Mutating an antibody Fv against isochorismate lyase

The target is isochorismate lyase from Pseudomonadota, possibly a single domain of it: MTATGEVLDLERMRADVARVLDCAPAEIGDDDNLIDLDLDSMRMLGLVLAWGNTGLPLEFSQLAEHTTLRQWWGVVQTLQAAQRA

The starting Fv, numbered sequentially along each chain: VH: EVQLVQSGAEVKKPGSSVKVSCKASGGTSRRSIDSWVRQAPGQGLEWMGGIFPLYGAINYAQKFQGRVTITADESTSTAYMELSSLRSEDTAVYYCARREYKPRKPAKDSWGQGTLVTVSS VL: NFMLTQPHSVSESPGKTVTISCTRSSGSITDMYVYWYQQRPGSAPTTVIYRNDERRSGVPDRFSGSIDSSSNSASLTISGLKTEDEADYYCQSDDLIQSSWVFGGGTKLTVL

Modelled complex:
């Protein structure tokens, strides 16, 4: 989606989740429980690293508190808004 | 399913290092998780650490932090576990295990045959 | 950090049913999937149950997995016991906080 200096959006996050789960983005619904879709701890760590590398001060615990893409997007939105302030 | 073939048994002296390999045959995937598990004689299974190569996620059990290094070479479909500063308590069979689970698909995983590492003076 | 506690050993006669428990010490057993491994003497473990209750291909349907949230435990049930079922059995789940695998202590099943 976006190249260098990326700002995350919901569709980029959906694609990244689908990538770690080795499935198509269309298979990841906004309100699906990601643990039920086999997102395990190592895959979640991978996502935190990938999204943190965009410059986002994302901590593992912030995602681990939630189980859906919609909730995770909310966390990312909050962090990105804080960086622009 | 993927077959995992590990390197052969090793006899090591205390203080040395060992590097065990785990080659995946029949396929490769950056989206697989490779874990390393050991089993001392007469004991249970003990997780040492794991690697998810896609985004370079690596984690180690606290007990082994500082002595274990886990790496993966995607070009050869081979994962490695290196354990340094060996002690007699490190005598064990070392296993690699791989998970290739996809949502709503039958689960796939594999274990290697195990590598006996004997640490003796 | 949590532990998974299994009985050290269980035994039962051929044709009978045995249940091996796996109790999680803190947090909920429903937080992450539970897996069951079978290990015969001298052999590598093999997974027999995935995702709480899904059997590996080739595992007889007399093997079943279940979750009981009220006792915070998982169970492996083997009905119609055969002598070939004699093995060590381990449960395992992810510790999401630690990004790690947690194994139960293992249960030796003897079929007498």
């Amino acid at each position: 989606m976006t190249a260098t200096g990326e700002v995350l959006d919901l569709e980029r996050m959906r694609a990244d989740v689908a990538r770690v789960l080795d499935c198509a983005p269309a298979e990841i619904g906004d309100d699906d429980n990601l643990i039920d879709l086999d997102l395990d701890s190592m895959r979640m760590l991978g996502l935190v690293l990938a999204w943190g590398n965009t410059g986002l001060p994302l901590e593992f615990s912030q995602l681990a508190e939630h189980t859906t893409l919609r909730q995770w997007w909310g966390v990312v939105q909050t962090l990105q808004a804080a960086q622009r302030a | 399913e993927v077959q995992l073939v590990q390197s052969g048994a090793e006899v090591k002296k205390p203080g040395s290092s060992v590097k065990v390999s785990c080659k995946a045959s029949g396929g490769t995937s950056r989206r697989s998780i490779d874990s390393w598990v050991r089993q001392a004689p007469g004991q249970g299974l003990e997780w040492m650490g794991g690697i998810f190569p896609l985004y370079g996620a690596i984690n180690y059990a606290q007990k082994f932090q500082g002595r274990v290094t886990i790496t993966a070479d995607e070009s050869t479909s081979t994962a490695y576990m290196e354990l340094s500063s060996l002690r007699s308590e490190d005598t064990a069979v070392y296993y690699c295990a791989r998970r290739e689970y996809k949502p709503r698909k039958p689960a796939k995983d594999s274990w290697g045959q195990g590598t006996l590492v004997t640490v003796s003076s | 950090n949590f532990m998974l506690t299994q009985p050290h050993s269980v035994s039962e006669s051929p044709g009978k049913t045995v249940t091996i428990s796996c109790t999680r010490s803190s947090g909920s057993i429903t937080d992450m999937y539970v897996y069951w491994y079978q290990q015969r003497p001298g052999s590598a473990p093999t997974t027999v149950i995935y995702r709480n209750d899904e059997r590996r291909s080739g595992v007889p349907d007399r093997f079943s997995g279940s979750i009981d949230s009220s006792s915070n435990s998982a169970s492996l049930t083997i009905s119609g016991l055969k002598t070939e079922d004699e093995a060590d059995y381990y449960c395992q789940s992810d510790d999401l906080i630690q990004s790690s695998w947690v194994f139960g202590g293992g249960t030796k099943l003897t079929v007498l």

All structures and binding effects here, however plausible, are computed predictions rather than measurements.

Round 1. Asparagine goes in place of VH Arg31, which salt-bridges to target Asp22 and hydrogen-bonds to the backbone of target Arg19, close to that residue's positive charge. Predicted affinity increases, and this becomes the parent. Asn31 keeps the Arg19 bond, still touches Asp22 and bonds through its backbone to target Arg43. VH Arg30 also stops crowding Arg19, so reduced repulsion probably outweighs the lost salt bridge.

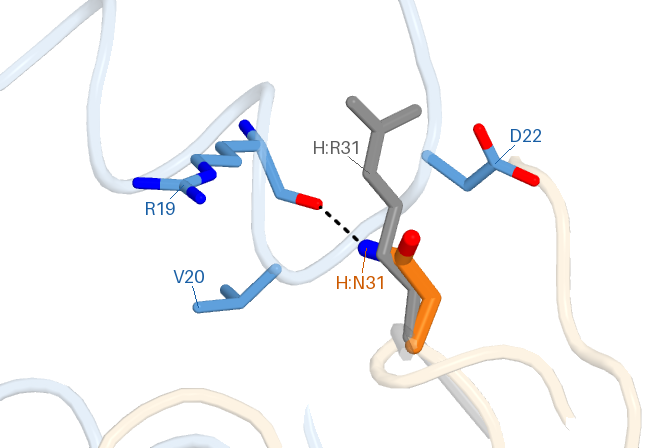
Asparagine (orange) in place of VH Arg31 (gray), with target Arg19, Val20 and Asp22 (blue). Dashes in these pictures mark polar contacts in a single prediction; the discussion ignores those that don't recur across predictions.

Round 2. The mutations are tryptophan in place of VH Phe52, which lies against target Val20, Met42 and Arg43, and isoleucine in place of VL Met32, which touches target Ile35. Predicted affinity decreases sharply. Trp52 adds target Gly46, but Ile32 has no stable partner and VH Leu54 loses target Arg19 and Val20. The larger ring may displace its own loop.

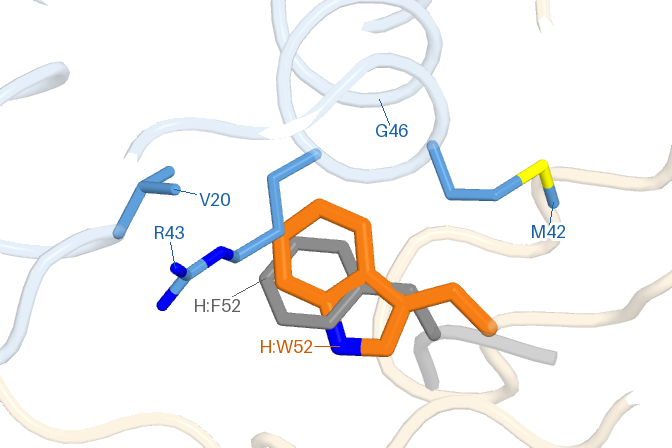
Tryptophan in place of VH Phe52, with target Val20, Met42, Arg43 and Gly46.

Round 3. Histidine in place of the same VH Phe52 comes with glutamine in place of VL Leu96, which contacts target Ser41, Met44 and Ala64. The pair is predicted to destabilize the complex greatly. His52 keeps only target Arg43 and Gln96 only Met44, suggesting that polar side chains cover these largely hydrophobic patches poorly.

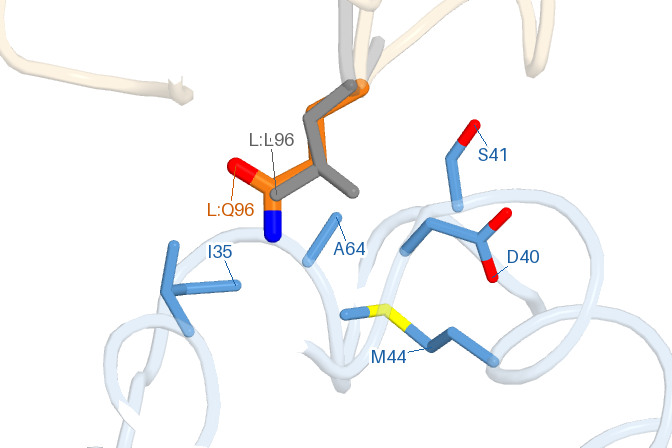
Glutamine in place of VL Leu96, with target Ser41, Met44 and Ala64.

Round 4. Leucine goes in place of VH Phe52, and phenylalanine in place of VL Tyr33, which hydrogen-bonds to the backbone of target Asp36. Predicted affinity decreases steeply. Leu52 reaches only target Met42, while Phe33, lacking the hydroxyl, touches Asp36 without bonding. VH Tyr55 and Asn59 also lose packing. Either mutation could be responsible.

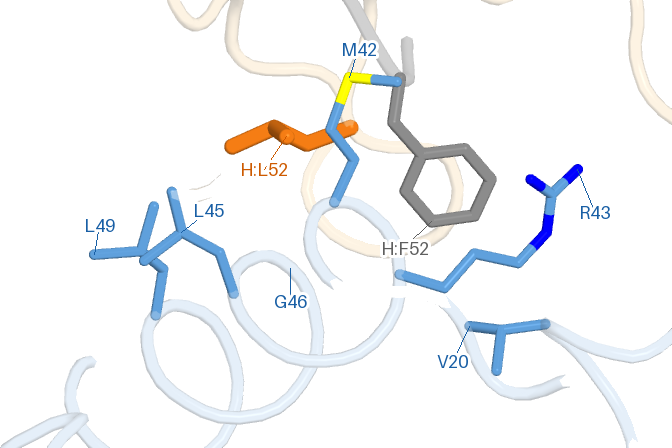
Leucine in place of VH Phe52, with target Val20, Met42 and Arg43.

Round 5. This round puts alanine in place of VL Tyr33, the partner of target Asp36, and histidine in place of VL Asp95, which grazes target Ser41. Together they are predicted to destabilize the complex severely. His95 stays peripheral and Ala33 gives up Asp36, so the missing tyrosine is the likelier cause.

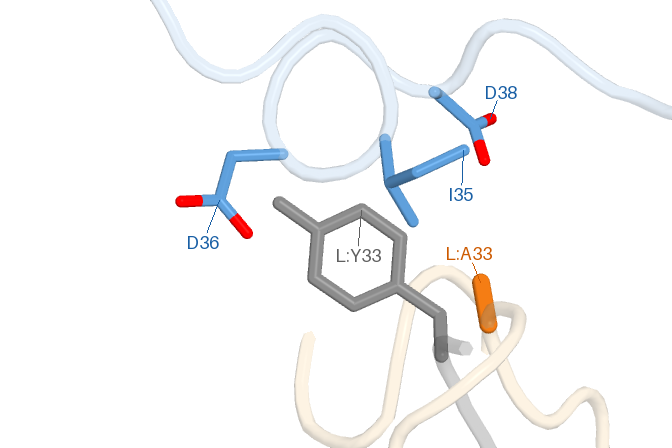
Alanine in place of VL Tyr33, with target Ile35, Asp36 and Asp38.

Round 6. Tryptophan goes in place of VH Pro103, nestled against target Leu21, Cys23 and Leu37, and lysine in place of VL Asp94, near the like-charged target Asp40. A large decrease in predicted affinity follows. Trp103 loses Leu37, Lys94 forms no salt bridge with Asp40, and other VH contacts slip. The indole may be too bulky here.

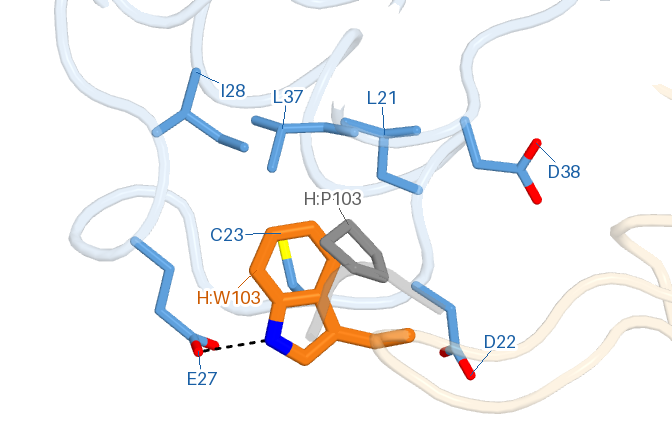
Tryptophan in place of VH Pro103, with target Leu21, Cys23 and Leu37.

Round 7. Asparagine in place of VH Ile33, which rests on target Met42 and Arg43, is paired with valine in place of VH Lys102, which salt-bridges to target Asp22. Predicted affinity decreases. Asn33 hydrogen-bonds to target Asp40 and Val102 merely brushes target Leu21, apparently too little to repay the lost packing and charge pair.

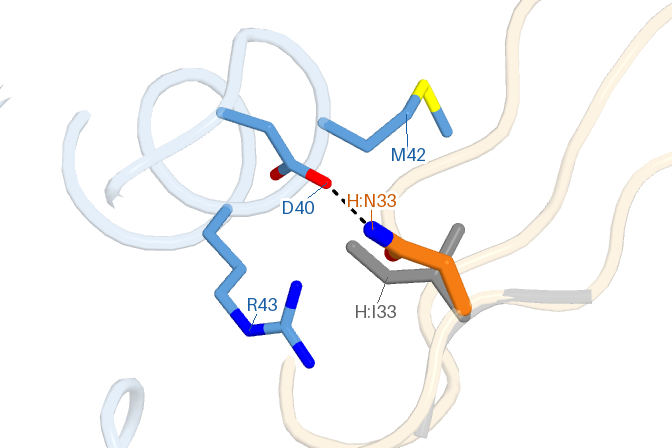
Asparagine in place of VH Ile33, with target Asp40, Met42 and Arg43.

Round 8. Aspartate goes in place of VH Asn31, which contacts target Arg19, Asp22 and Arg43, and leucine in place of VH Tyr55, which covers target Val20, Gly46 and Ala50. This is predicted to destabilize the complex strongly. Leu55 keeps that packing and adds target Leu47. Asp31 loses the Arg19 bond and sets a negative charge beside Asp22, making repulsion a plausible contributor.

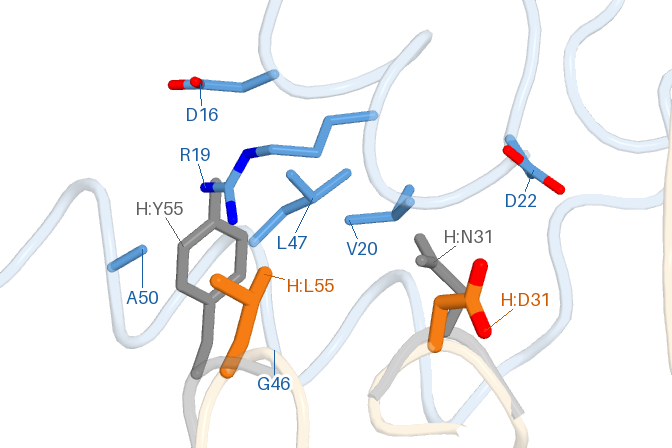
Leucine in place of VH Tyr55 and aspartate in place of VH Asn31, with target Arg19, Val20, Asp22, Gly46, Leu47 and Ala50.

Round 9. Arginine returns in place of VH Asn31, alongside leucine in place of VH Phe52. Between them, the old residues touch target Arg19, Val20, Asp22, Met42 and Arg43. Predicted affinity decreases greatly. The variant cannot be placed reliably on the target, so no contacts explain this, though undoing round 1 probably contributes.

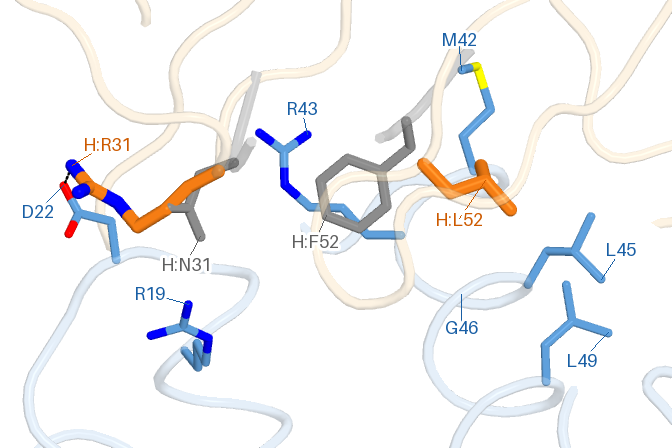
Leucine in place of VH Phe52 and arginine in place of VH Asn31, with target Arg19, Asp22, Met42 and Arg43.

Round 10. Serine goes in place of VH Tyr101, which leans on target Asp38, and alanine in place of VL Ser99, which skims target Ser41 and Phe60. The pair is predicted to stabilize the complex, and both mutations join the parent. Ser101 hydrogen-bonds to the side chain and backbone of Asp38 and touches target Arg43, while Ala99 settles against Phe60. A small hydroxyl may suit the aspartate better than a large ring, but the new hydrophobic contact could matter too.

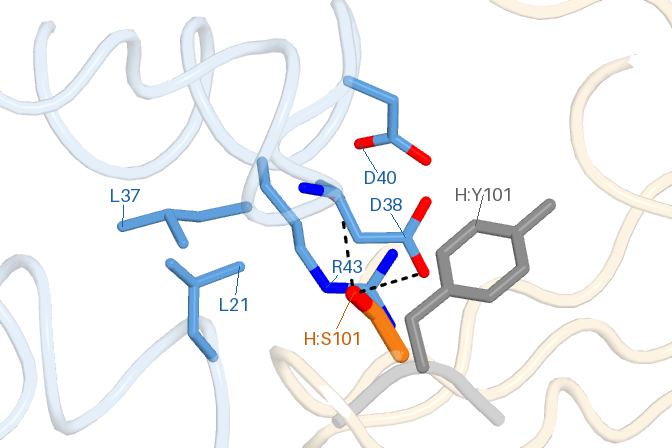
Serine in place of VH Tyr101, with target Asp38, Asp40 and Arg43.

Round 11. Phenylalanine in place of VH Lys102, the partner of target Asp22, accompanies aspartate in place of VL Ser100, which scarcely reaches target Ser41. Predicted affinity is essentially unchanged, and the parent stays. Phe102 lies against target Leu21 and Asp22 and bonds through its backbone to target Asp38, while Asp100 remains marginal. VH Lys105 takes over the Asp22 salt bridge and VH Ser101 loses some hold on Asp38, so gains and losses may cancel.

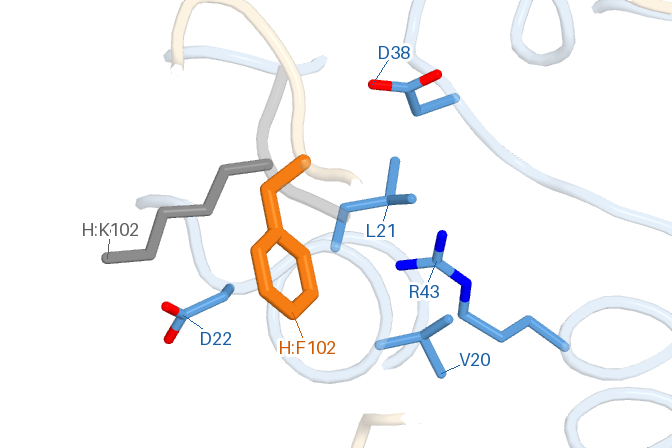
Phenylalanine in place of VH Lys102, with target Leu21, Asp22 and Asp38.

Round 12. Aspartate goes in place of VH Ala57, which touches target Leu45, and tyrosine in place of VH Lys102, beside target Asp22. These are predicted to destabilize the complex heavily, and no dependable binding geometry emerges. Since an aromatic residue at VH 102 is tolerated in round 11, a charge against Leu45 is the stronger suspect.

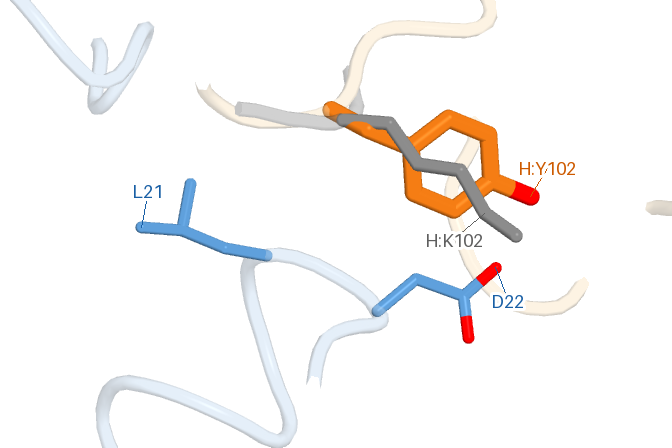
Tyrosine in place of VH Lys102, overlaid on the parent's pose, with target Leu21 and Asp22.

Round 13. Alanine goes in place of VH Ser101, which hydrogen-bonds to target Asp38, and glycine in place of VL Arg51, which salt-bridges to it. Predicted affinity decreases. Neither new residue holds Asp38, and VH Lys102 loses target Asp22. A new backbone bond from VH Ala107 to Asp38 seems insufficient compensation.

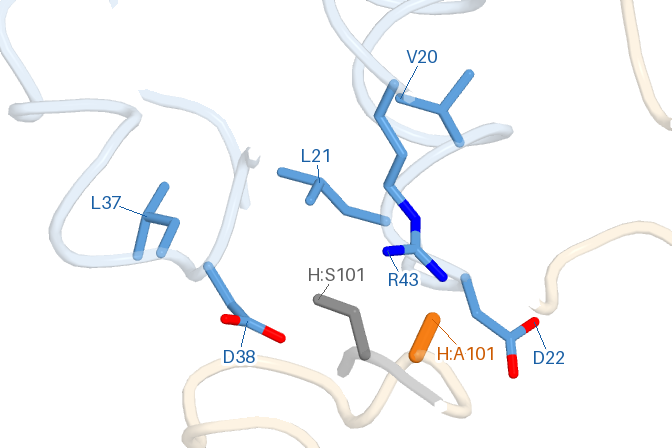
Alanine in place of VH Ser101, with target Val20, Leu21, Asp22, Asp38 and Arg43.

Round 14. The single mutation is arginine in place of VH Tyr55, which in this parent hydrogen-bonds to target Asp16 and covers target Val20, Gly46 and Ala50. Predicted affinity decreases sharply. Arg55 loses Asp16 and Ala50 and brings its charge near target Arg19, so repulsion and poorer fit probably both count.

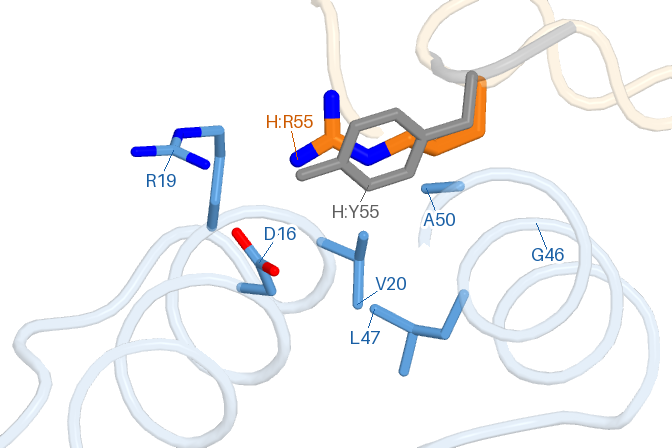
Arginine in place of VH Tyr55, with target Asp16, Arg19, Val20, Gly46 and Ala50.

Round 15. Tryptophan goes in place of VH Ser32, in faint contact with target Arg43, and aspartate in place of VH Leu54, which rests on target Arg19 and Val20. The predicted stability of the complex holds about level, and the parent is kept. Trp32 stays marginal, while Asp54 trades packing for a salt bridge with Arg19, seemingly an even exchange.

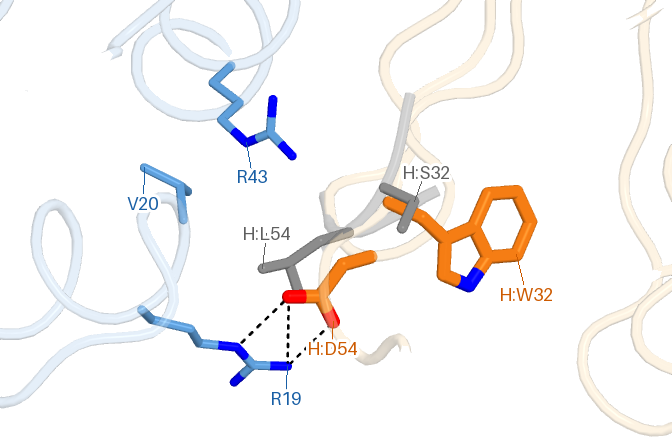
Aspartate in place of VH Leu54 and tryptophan in place of VH Ser32, with target Arg19, Val20 and Arg43.

Round 16. Arginine goes in place of VH Lys102, paired with target Asp22, and alanine in place of VH Pro103, which contacts target Leu21, Cys23 and Leu37. Predicted affinity increases, and both mutations are kept. Ala103 still touches Cys23 and Leu37 and forms a backbone-to-backbone hydrogen bond with Leu21. Arg102 leaves Asp22 and bonds through its backbone to target Asp38, while VH Arg104 gains contact with Leu37. Alanine has the amide hydrogen that proline lacks, which may explain the gain, although neither mutation is tested alone.

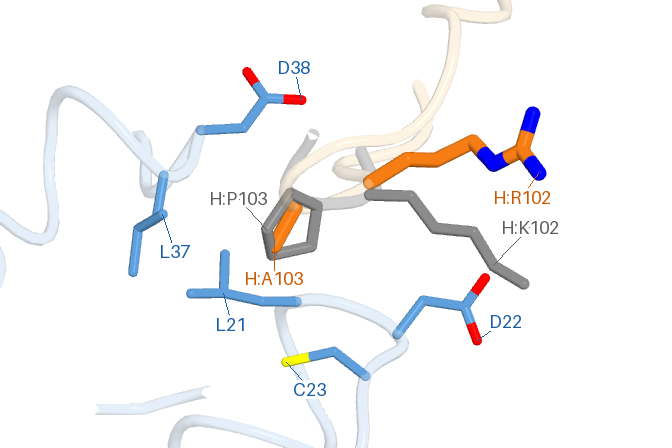
Alanine in place of VH Pro103 and arginine in place of VH Lys102, with target Leu21, Asp22, Cys23, Leu37 and Asp38.

The best design overall carries VH Asn31, Ser101, Arg102 and Ala103 plus VL Ala99, and its predicted affinity is far above that of the starting Fv: VH: EVQLVQSGAEVKKPGSSVKVSCKASGGTSRNSIDSWVRQAPGQGLEWMGGIFPLYGAINYAQKFQGRVTITADESTSTAYMELSSLRSEDTAVYYCARRESRARKPAKDSWGQGTLVTVSS VL: NFMLTQPHSVSESPGKTVTISCTRSSGSITDMYVYWYQQRPGSAPTTVIYRNDERRSGVPDRFSGSIDSSSNSASLTISGLKTEDEADYYCQSDDLIQASWVFGGGTKLTVL

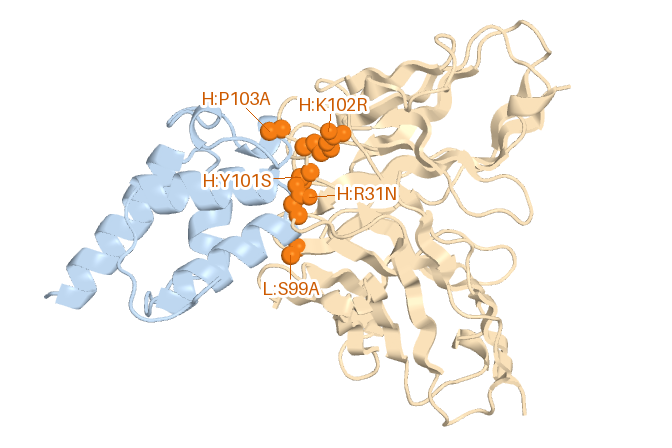
The final complex, with the target pale blue, the binder pale orange and side chains that differ from the start as orange spheres.

The predictions favor hydrophobic cover over target Val20 and the helix around target Met42: phenylalanine at VH 52, tyrosine at VH 55, isoleucine at VH 33, alanine at VH 57 and leucine at VL 96. Along the target's acidic loop, they favor VL Tyr33 bonding to target Asp36, with VH Ser101 and VL Arg51 holding target Asp38. Neutral asparagine is preferred at VH 31, near the opposite charges of target Arg19 and Asp22, as is a small residue with a free backbone amide at VH 103. VH 54 and 102 appear more permissive.

The predictions argue against positive charge at VH 31 or 55, negative charge at VH 31 or 57, bulk at VH 103, and polar replacements within the hydrophobic cover. Only the preferences over arginine at VH 31 and 55 rest on single mutations; the rest are inferred from pairs.